The target is limonene-1,2-epoxide hydrolase from Burkholderiaceae, or possibly one domain of it. Its site is built mainly from helices and strands, and mixes hydrophobic side chains with charged and polar ones.

Target sequence: MSHDTKTLAEQVVRAFEARDIESMSALLADDVRLEDVPLGAHVGRHAVVEKITDFFGKASTYRWEQQRLIAQGSTAIVERTSHIVLGGKEIRLPMVVILEFDANGKLTLFKDYFDLQTLERQLA

The binder is a nanobody of 116 residues, starting from this sequence: EVQLVESGGGLVQPGRSLTLSCAASGFTLSTSVSGWYRQAPGKQRELVAAIFQGNKRYADSVKGRFTISRDNAKNSIYLQMNSLRPEDTALYYCAAFDLQSLDWYWGQGTQVTVSS

Structure prediction before any mutation:
């Protein structure tokens, strides 16, 4: 029986938009890697949950404006503009995330690509 | 543990120069969005100059007169202020946004007063 990777990716997106830590933790594999490509990575469910929790505590708003979601095999790619209020600044950040799922339907990779200069200009 | 310490402010005559210094501890300036901000009485705080990696940006009012620089070995940023004008009078803050912690850090400010 194959997993429906599009449905799994939609669950991840919904959990992030709802800021639902419990649901997000349940979706993660034990060895999950979360990477903000220009900044670095966190490995393991506990480290990733801690990072996401810290982010939600600092971002007063957080919304995905999704442009497309493409799924093939165990991989999904989501293109979106993230709308974030962080450090008192309104940020619009175009991003592409690569999501990978294991045979149990758990997320093993959350790899977020974005332009660091675009982020920097909105924080200054 | 995190500190930004400004120095170099003072009273100067129009047309003269000052150099502001800011030393950071507890985090790394080279991996932060850092710079100088100023607030004159009754006005909002405004960006003066920012530096990130190799890129420098300046407020229009200071272009050609002010230069920001960073010394990674000393974990410090500097603001060279030339051709000072009375409208440059303000409390000048060193500040940085650390992209790893997602926090702003601010110094206490150093006063620059430009008058005859």

Residues are numbered sequentially along each chain, without an antibody numbering scheme. All structures and binding outcomes here are computed, and none has been measured.

The starting nanobody uses all three of its binding loops. CDR1 and CDR2 meet the target between Leu116 and Ala124, at the end of its chain. CDR3 lies against the target's hydrophobic Leu39, Phe55, Leu86 and Leu123, and also reaches its Lys58.

The first mutant changes Phe52 to Tyr, Arg57 to Tyr and Gln100 to Lys. In CDR2, Phe52 rests on the target's Leu116 and Glu120, while Arg57 forms a salt bridge with Glu120 and lies against Arg121. Gln100, in CDR3, grazes target Leu39 and Lys51. Together the mutations are predicted to make the nanobody bind worse. No reliable pose emerges to show which is responsible, and the starting design is kept.

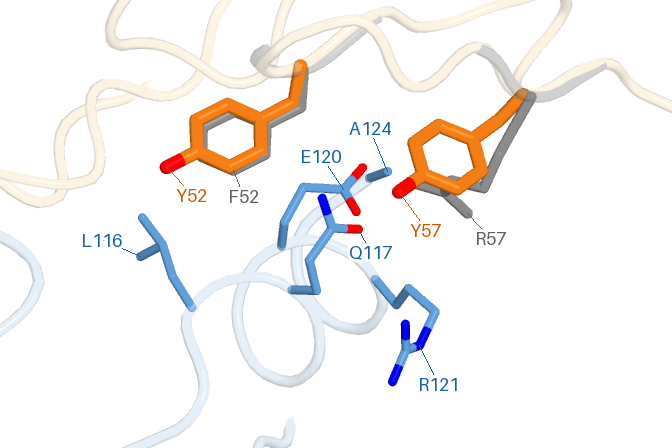
Phe52 to Tyr and Arg57 to Tyr are overlaid on the earlier pose near target Leu116, Glu120 and Arg121, with old side chains gray, new ones orange and target residues blue. Each close-up shows one of several predicted models, with close polar atoms joined by dashes; the discussion ignores those that don't recur across predictions.

The next mutant changes Val33 to His in CDR1 and Leu102 to Gln in CDR3. Val33 contacts the target's Glu120 and Ala124, and Leu102 its Phe55 and Leu86. For predicted binding, the pair is harmful. The mutant cannot be placed with confidence, but both mutations put polar groups where hydrocarbon met the target, and either could be costly.

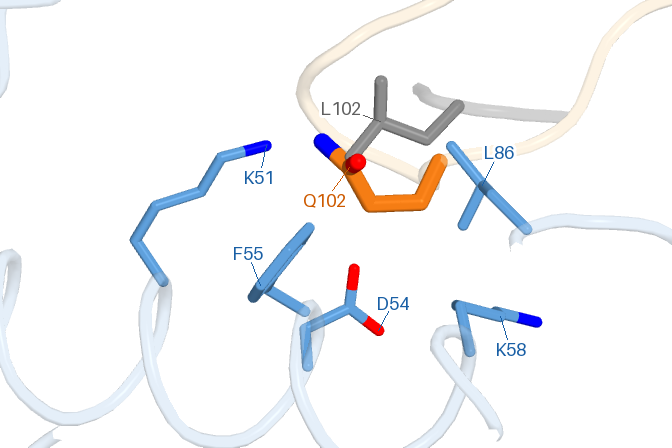
Leu102 to Gln is shown with target Phe55, Lys58 and Leu86.

Gln53 to Ile alters a CDR2 residue that only brushes the target's Leu116 and Gln117. Modelled engagement with the target likely remains steady. The isoleucine packs against target Leu116 and Glu120 and gains backbone hydrogen bonds to Gln117 and Glu120. Other contacts shift, and the binder's Arg57 loses its salt bridge, so gains and losses may cancel. The mutation is not kept.

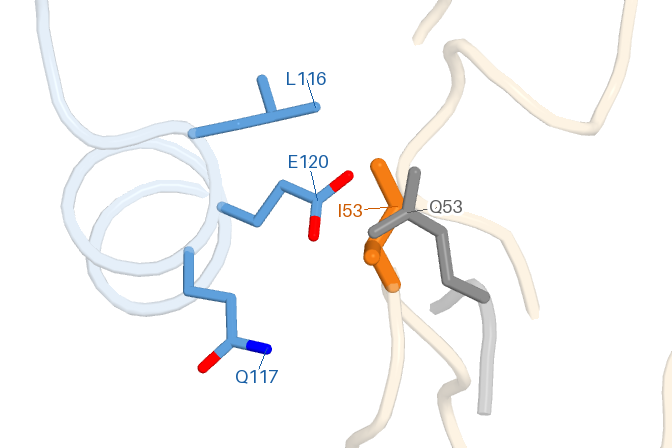
Gln53 to Ile is shown with target Leu116, Gln117 and Glu120.

Gln100 to Tyr puts an aromatic ring where the glutamine lightly touches target Leu39 and Lys51. Predicted binding stays level. The tyrosine lies against the target's His42 and makes a backbone hydrogen bond to Lys51, so added contacts need not mean a better design. The starting design stands.

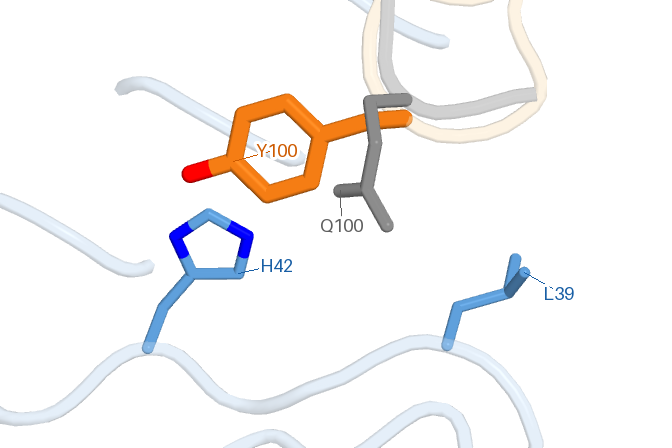
Gln100 to Tyr appears beside target Leu39 and His42.

Arg57 to Gln removes the positive charge from the side chain that pairs with target Glu120 and lies against Arg121. The computed verdict is beneficial. Gln57 scarcely reaches target Arg121 and Ala124, but its neighbours rearrange: Gln53 hydrogen-bonds to target Glu120, Phe52 exchanges target Leu116 for Arg121, and Val33 meets target Leu123. The salt bridge may have been worth less than the cost of holding two arginines together. This becomes the best design so far.

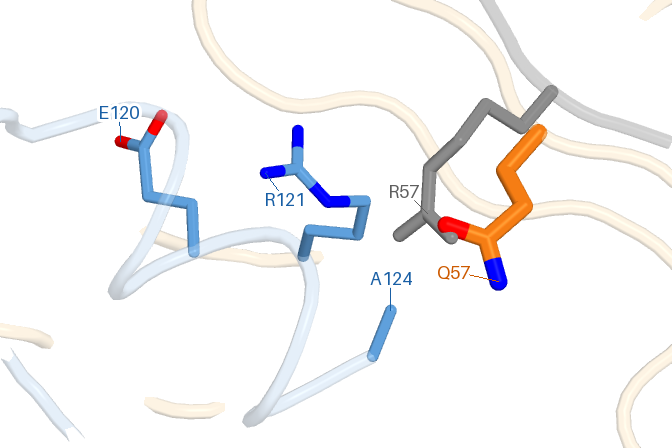
Arg57 to Gln is shown with target Glu120, Arg121 and Ala124.

On that background, Leu102 to Gln is tried alone, replacing the side chain that sits on target Phe55 and Leu86. According to the model, it probably impairs recognition severely, and no dependable pose is found. Glutamine is close to leucine in size, so the likely trouble is its amide, which would give up water to face a surface offering few hydrogen bonds. Leu102 stays.

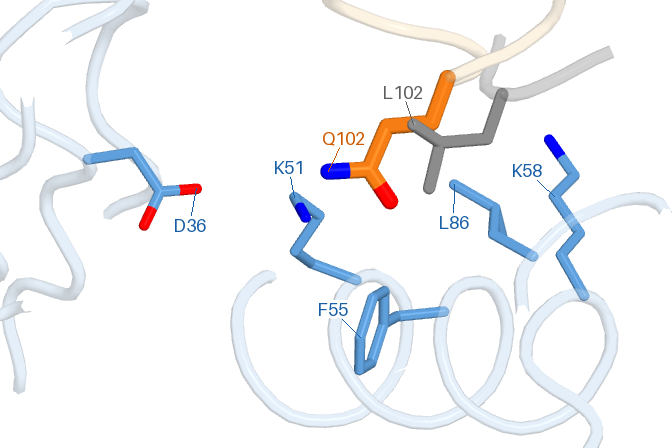
Leu102 to Gln is drawn among target Lys51, Phe55, Lys58 and Leu86.

Phe97 to Met replaces a CDR3 ring that touches the target's Leu86, Gly87 and Leu123. The mutation is predicted to make the nanobody bind far worse, and its placement becomes uncertain. Hydrophobicity alone seems insufficient here, perhaps because a flexible, unbranched chain supports the loop less well than a rigid one. The mutation is dropped.

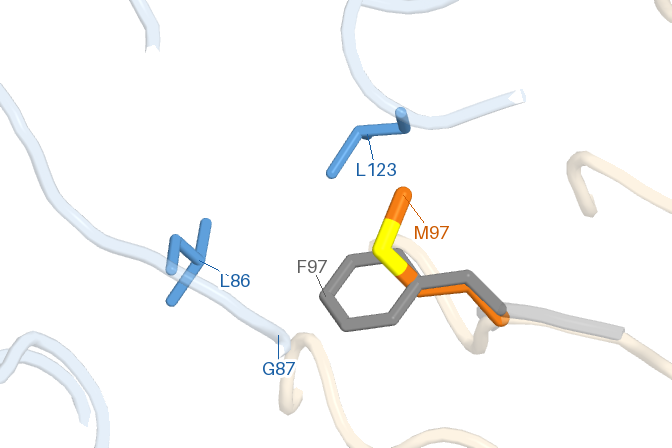
Phe97 to Met is overlaid on the earlier pose beside target Leu86, Gly87 and Leu123.

Phe52 to Asp comes together with Trp104 to Ser. Phe52 now contacts target Glu120, Arg121 and Ala124, while Trp104, in CDR3, rests on target Gly87 and hydrogen-bonds to its backbone. For predicted binding, the pair is inconsequential. Asp52 sits against the like-charged Glu120, Ser104 has no lasting contact, and the binder's framework Tyr37 gains a hydrogen bond to target Lys89. These contacts do not readily explain why losing both aromatics costs so little. Neither mutation is carried forward.

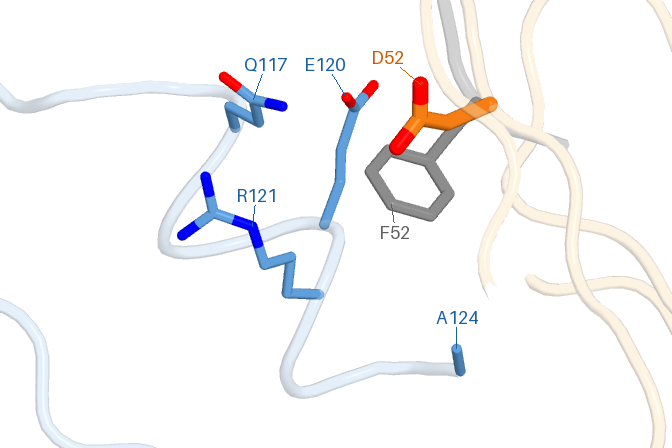
Phe52 to Asp is shown with target Glu120, Arg121 and Ala124.

Another mutant changes Phe97 to Val, Leu99 to Ile and Gln100 to Arg, all in CDR3. Phe97 lies on target Leu86, Gly87 and Leu123, Leu99 meets target Leu39 and Glu120, and Gln100 skims target Leu39 and Lys51. Modelled engagement likely intensifies. Val97 keeps the contact with Leu123, and Ile99 spans the target's Leu39, Leu119 and Leu123. Arg100 lies along Leu39, hydrogen-bonds to its backbone and makes a backbone hydrogen bond to Lys51. Nearby, the binder's Trp104 loses its hydrogen bond but reaches target Lys89.

A closer fit of branched side chains to the target's leucines may explain the gain, as may the new hydrogen bonds, but no one mutation can take the credit. All three join Gln57 in the best design so far.

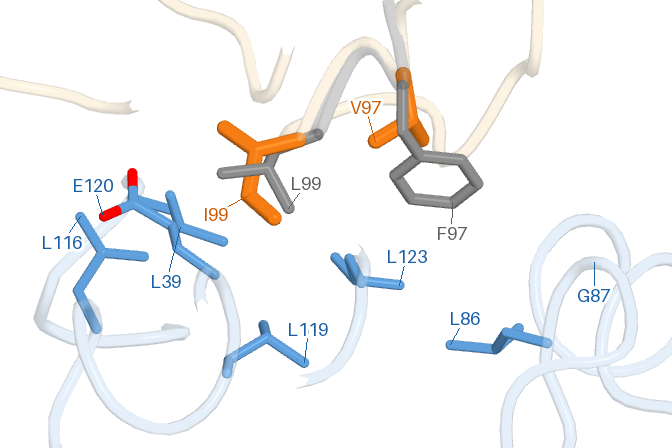
Leu99 to Ile and Phe97 to Val are shown with target Leu39, Leu86, Leu119 and Leu123.

Gln57 to Asp and Ile99 to Trp alter a residue at the fringe of target Arg121 and Ala124, and another set among target Leu39, Leu119 and Leu123. Predicted binding drops steeply, with no trustworthy pose. Tryptophan may be too large for the space between the leucines, although the aspartate could also contribute. Both are discarded.

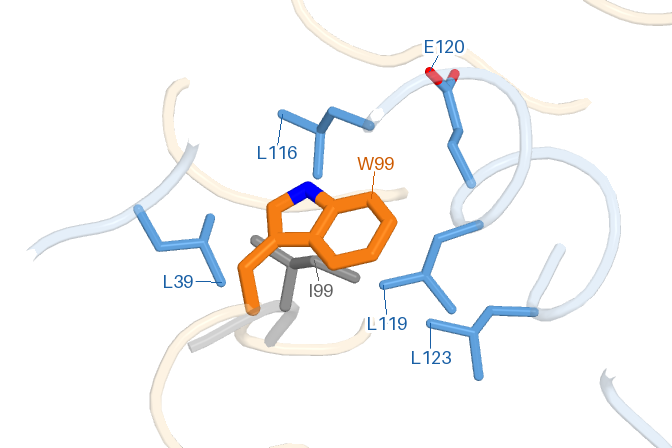
Ile99 to Trp appears among target Leu39, Leu119 and Leu123.

Ala50 to Phe is paired with Asp103 to Ser. Ala50, in CDR2, just reaches target Ala124, and Asp103, in CDR3, forms a salt bridge with target Lys58. The computed verdict is strongly detrimental, and the new contacts cannot be assigned. Crowding by the ring and loss of the charge pair are both plausible causes. Neither mutation is kept.

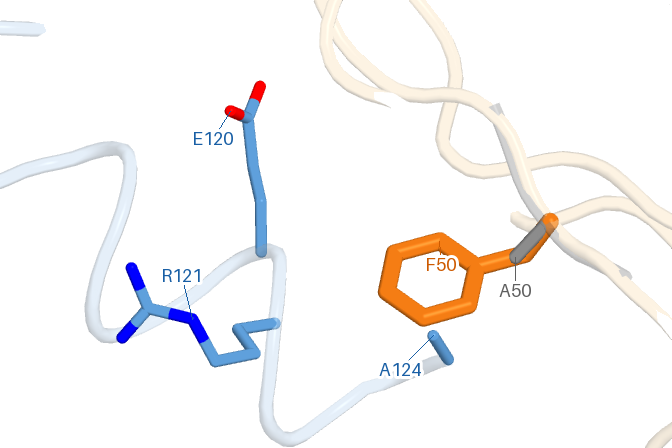
Ala50 to Phe is overlaid on the earlier pose near target Glu120, Arg121 and Ala124.

The next mutant combines Val33 to Lys, Asn55 to Ser and Ser101 to Asp. Val33 touches target Glu120 and Ala124, Asn55 in CDR2 hydrogen-bonds to target Gln117, and Ser101 in CDR3 has a backbone hydrogen bond to target Lys58. In the model, the set probably weakens recognition greatly, leaving no reliable pose. The new charges look complementary to Glu120 and Lys58, but stripping water from a charge can cost more than pairing repays, and the shorter serine may miss Gln117. The set is rejected.

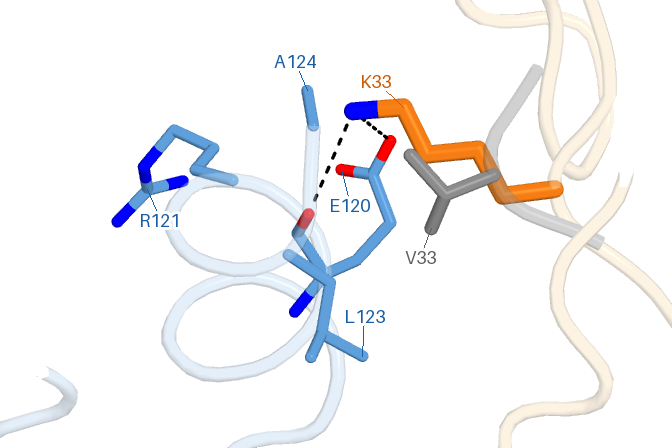
Val33 to Lys is shown with target Glu120, Leu123 and Ala124.

Phe52 to Lys, Leu102 to His and Asp103 to Glu are made together. The old residues contact, respectively, the target's Glu120 and Arg121, its Phe55 and Leu86, and its Lys58. The nanobody is predicted to bind far worse and cannot be confidently positioned, so the mutant is set aside. Harm from a polar residue at 102 would agree with the glutamine result, though the other mutations may share the blame.

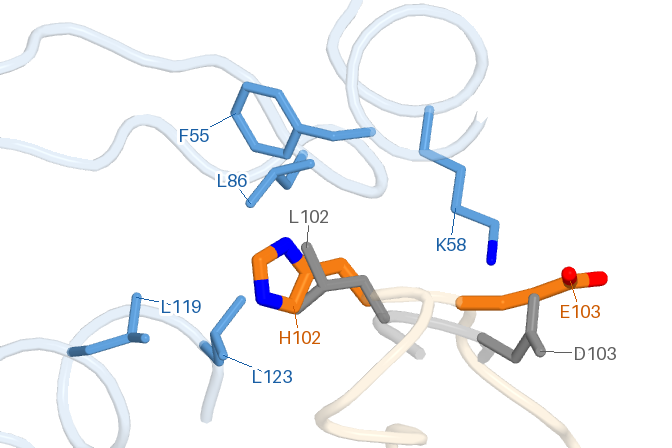
Leu102 to His and Asp103 to Glu are overlaid on the earlier pose beside target Phe55, Lys58 and Leu86.

Within CDR2, one mutant changes Ala50 to Gly, Phe52 to Tyr and Asn55 to Met. Ala50 grazes target Ala124, Phe52 rests on target Glu120 and Arg121, and Asn55 bonds to target Gln117. For predicted binding, the combination is very harmful. Gly50 still grazes Ala124, Tyr52 lies on Glu120 and hydrogen-bonds to it, and Met55 lies against Gln117 and Arg121. The hydrogen bonds made by the binder's Gln53 and Asn55 are gone, which may outweigh the new one, and glycine may loosen the loop. None is retained.

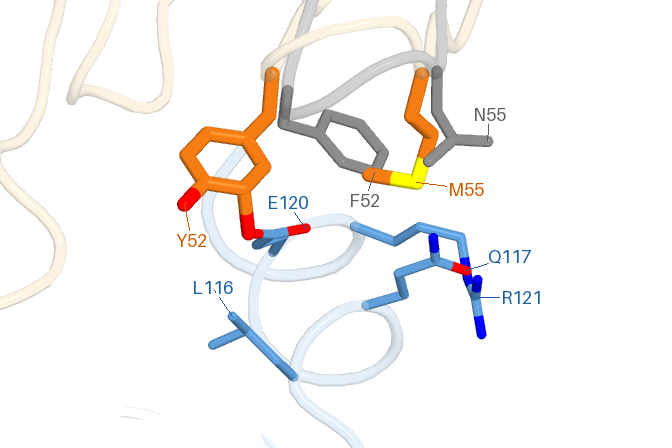
Phe52 to Tyr and Asn55 to Met are shown with target Gln117, Glu120 and Arg121.

Asn55 to Tyr, Val97 to Trp and Asp103 to Trp put aromatic rings at the positions that meet target Gln117, Leu123 and Lys58, respectively. Modelled engagement likely fades sharply, and no clear pose remains. Added bulk and the loss of polar pairings are both reasonable explanations, which this mutant cannot separate. The best design so far is unchanged.

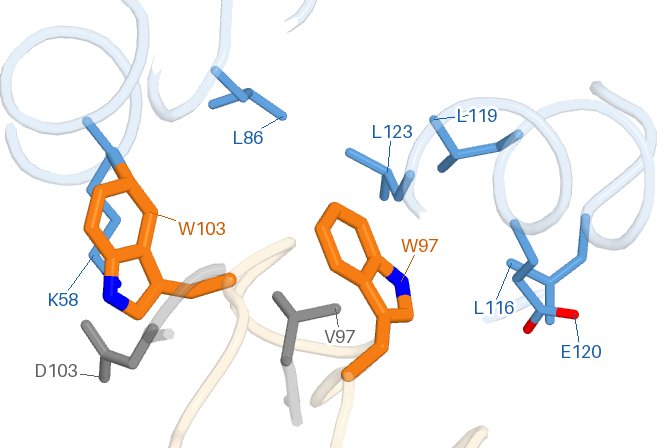
Val97 to Trp and Asp103 to Trp appear with target Lys58, Leu86 and Leu123.

Gln57 to Trp enlarges a side chain that only skirts target Arg121 and Ala124. Predicted binding falls a long way, with no dependable placement. A position with little contact is evidently not free to take any residue, and this one may lack room for a large ring. Gln57 stays.

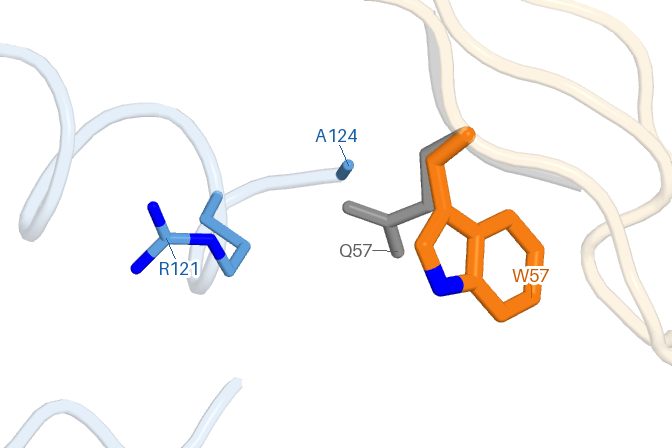
Gln57 to Trp is overlaid on the earlier pose beside target Arg121 and Ala124.

Gln53 to Lys is combined with Ser101 to Leu. Gln53 hydrogen-bonds to target Glu120, and Ser101 has its backbone bond to target Lys58. The computed verdict is heavily detrimental. Leu101 keeps that bond, but Lys53 finds no stable partner despite the nearby glutamate. The binder's Ile99 gains target Leu116, while its Phe52 loses target Arg121 and its Asn55 loses the bond to target Gln117. This suggests a disturbed CDR2, though neither mutation is isolated. Both are dropped.

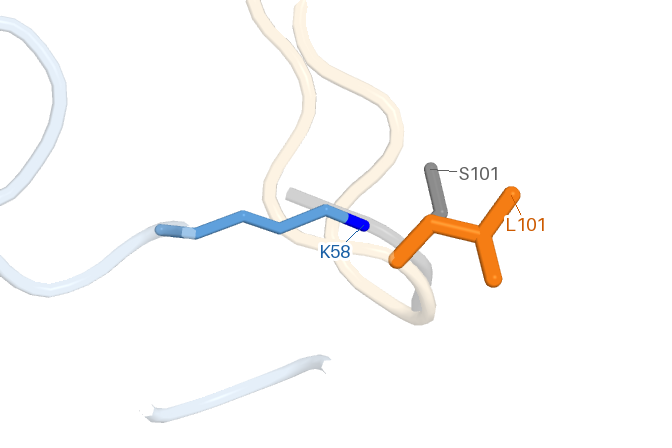
Ser101 to Leu is shown beside target Lys58.

Ser32 to Ala in CDR1 and Gly54 to Val in CDR2 change residues that have no persistent contact with the target. By the model's account, they probably enhance recognition. Neither new side chain makes steady contact either, and the binder's Val97 loses its contact with target Leu123, so the contacts do not explain the gain. An effect on loop shape is possible. Both mutations are kept.

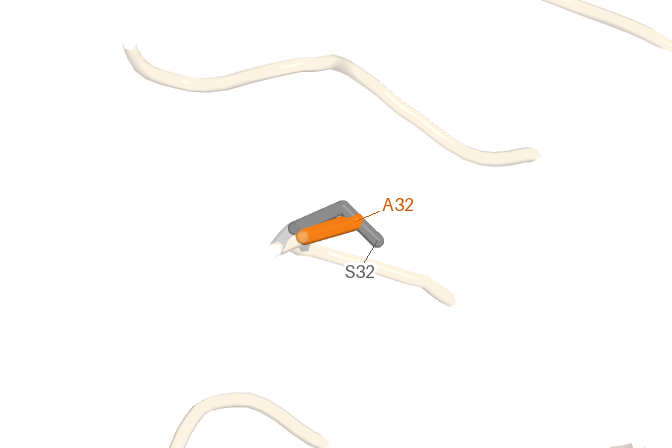
Ser32 to Ala is shown, with no target residue close enough to be drawn.

This mutant is the best design overall, with the sequence: EVQLVESGGGLVQPGRSLTLSCAASGFTLSTAVSGWYRQAPGKQRELVAAIFQVNKQYADSVKGRFTISRDNAKNSIYLQMNSLRPEDTALYYCAAVDIRSLDWYWGQGTQVTVSS

It carries Ser32 to Ala, Gly54 to Val, Arg57 to Gln, Phe97 to Val, Leu99 to Ile and Gln100 to Arg. It is predicted to bind far better than the starting design, although confidence in its modelled interface is only moderate.

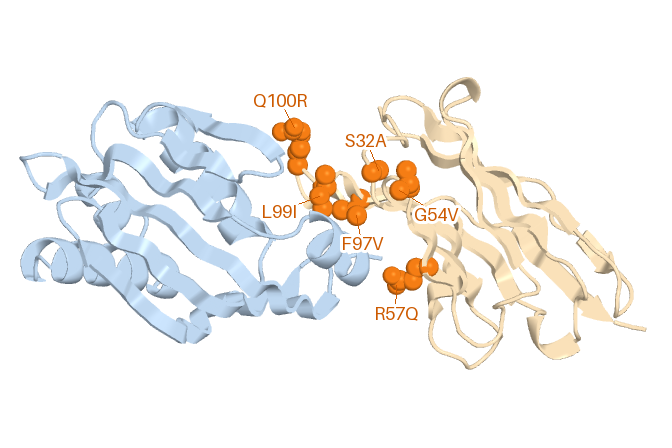
The whole final complex is shown with the target pale blue, the binder pale orange and the side chains that differ from the start as orange spheres.

Against this target, the predictions favor a CDR3 with medium-sized, branched hydrophobic side chains: Ile99 against target Leu39, Leu119 and Leu123, and Leu102 against target Phe55 and Leu86. Polar contacts flank them, with Arg100 bonding to the backbone of target Leu39, and Ser101 and Asp103 engaging target Lys58. Leu102 has the most direct support, whereas Val97, Ile99 and Arg100 are supported only as a set, and Asp103 is changed only alongside other residues.

In CDR2, the predictions favor neutral amides, with Gln53 bonding to target Glu120, Asn55 bonding to target Gln117, and Gln57 at the edge, although isoleucine at 53 is tolerated in the starting design. The binder's Val33 and framework Tyr37 and Leu47 cover target Ala124. Its Phe52 and Trp104 lie in the interface too, but in an earlier design they can be replaced together at little predicted cost.

The substitutions to avoid, by these predictions, are glutamine at binder position 102, methionine at 97 and tryptophan at 57. With less certainty, the predictions also disfavor large rings at 50, 97 and 99, and combinations that give up the hydrogen bonds of CDR2 or the salt bridge to the target's Lys58.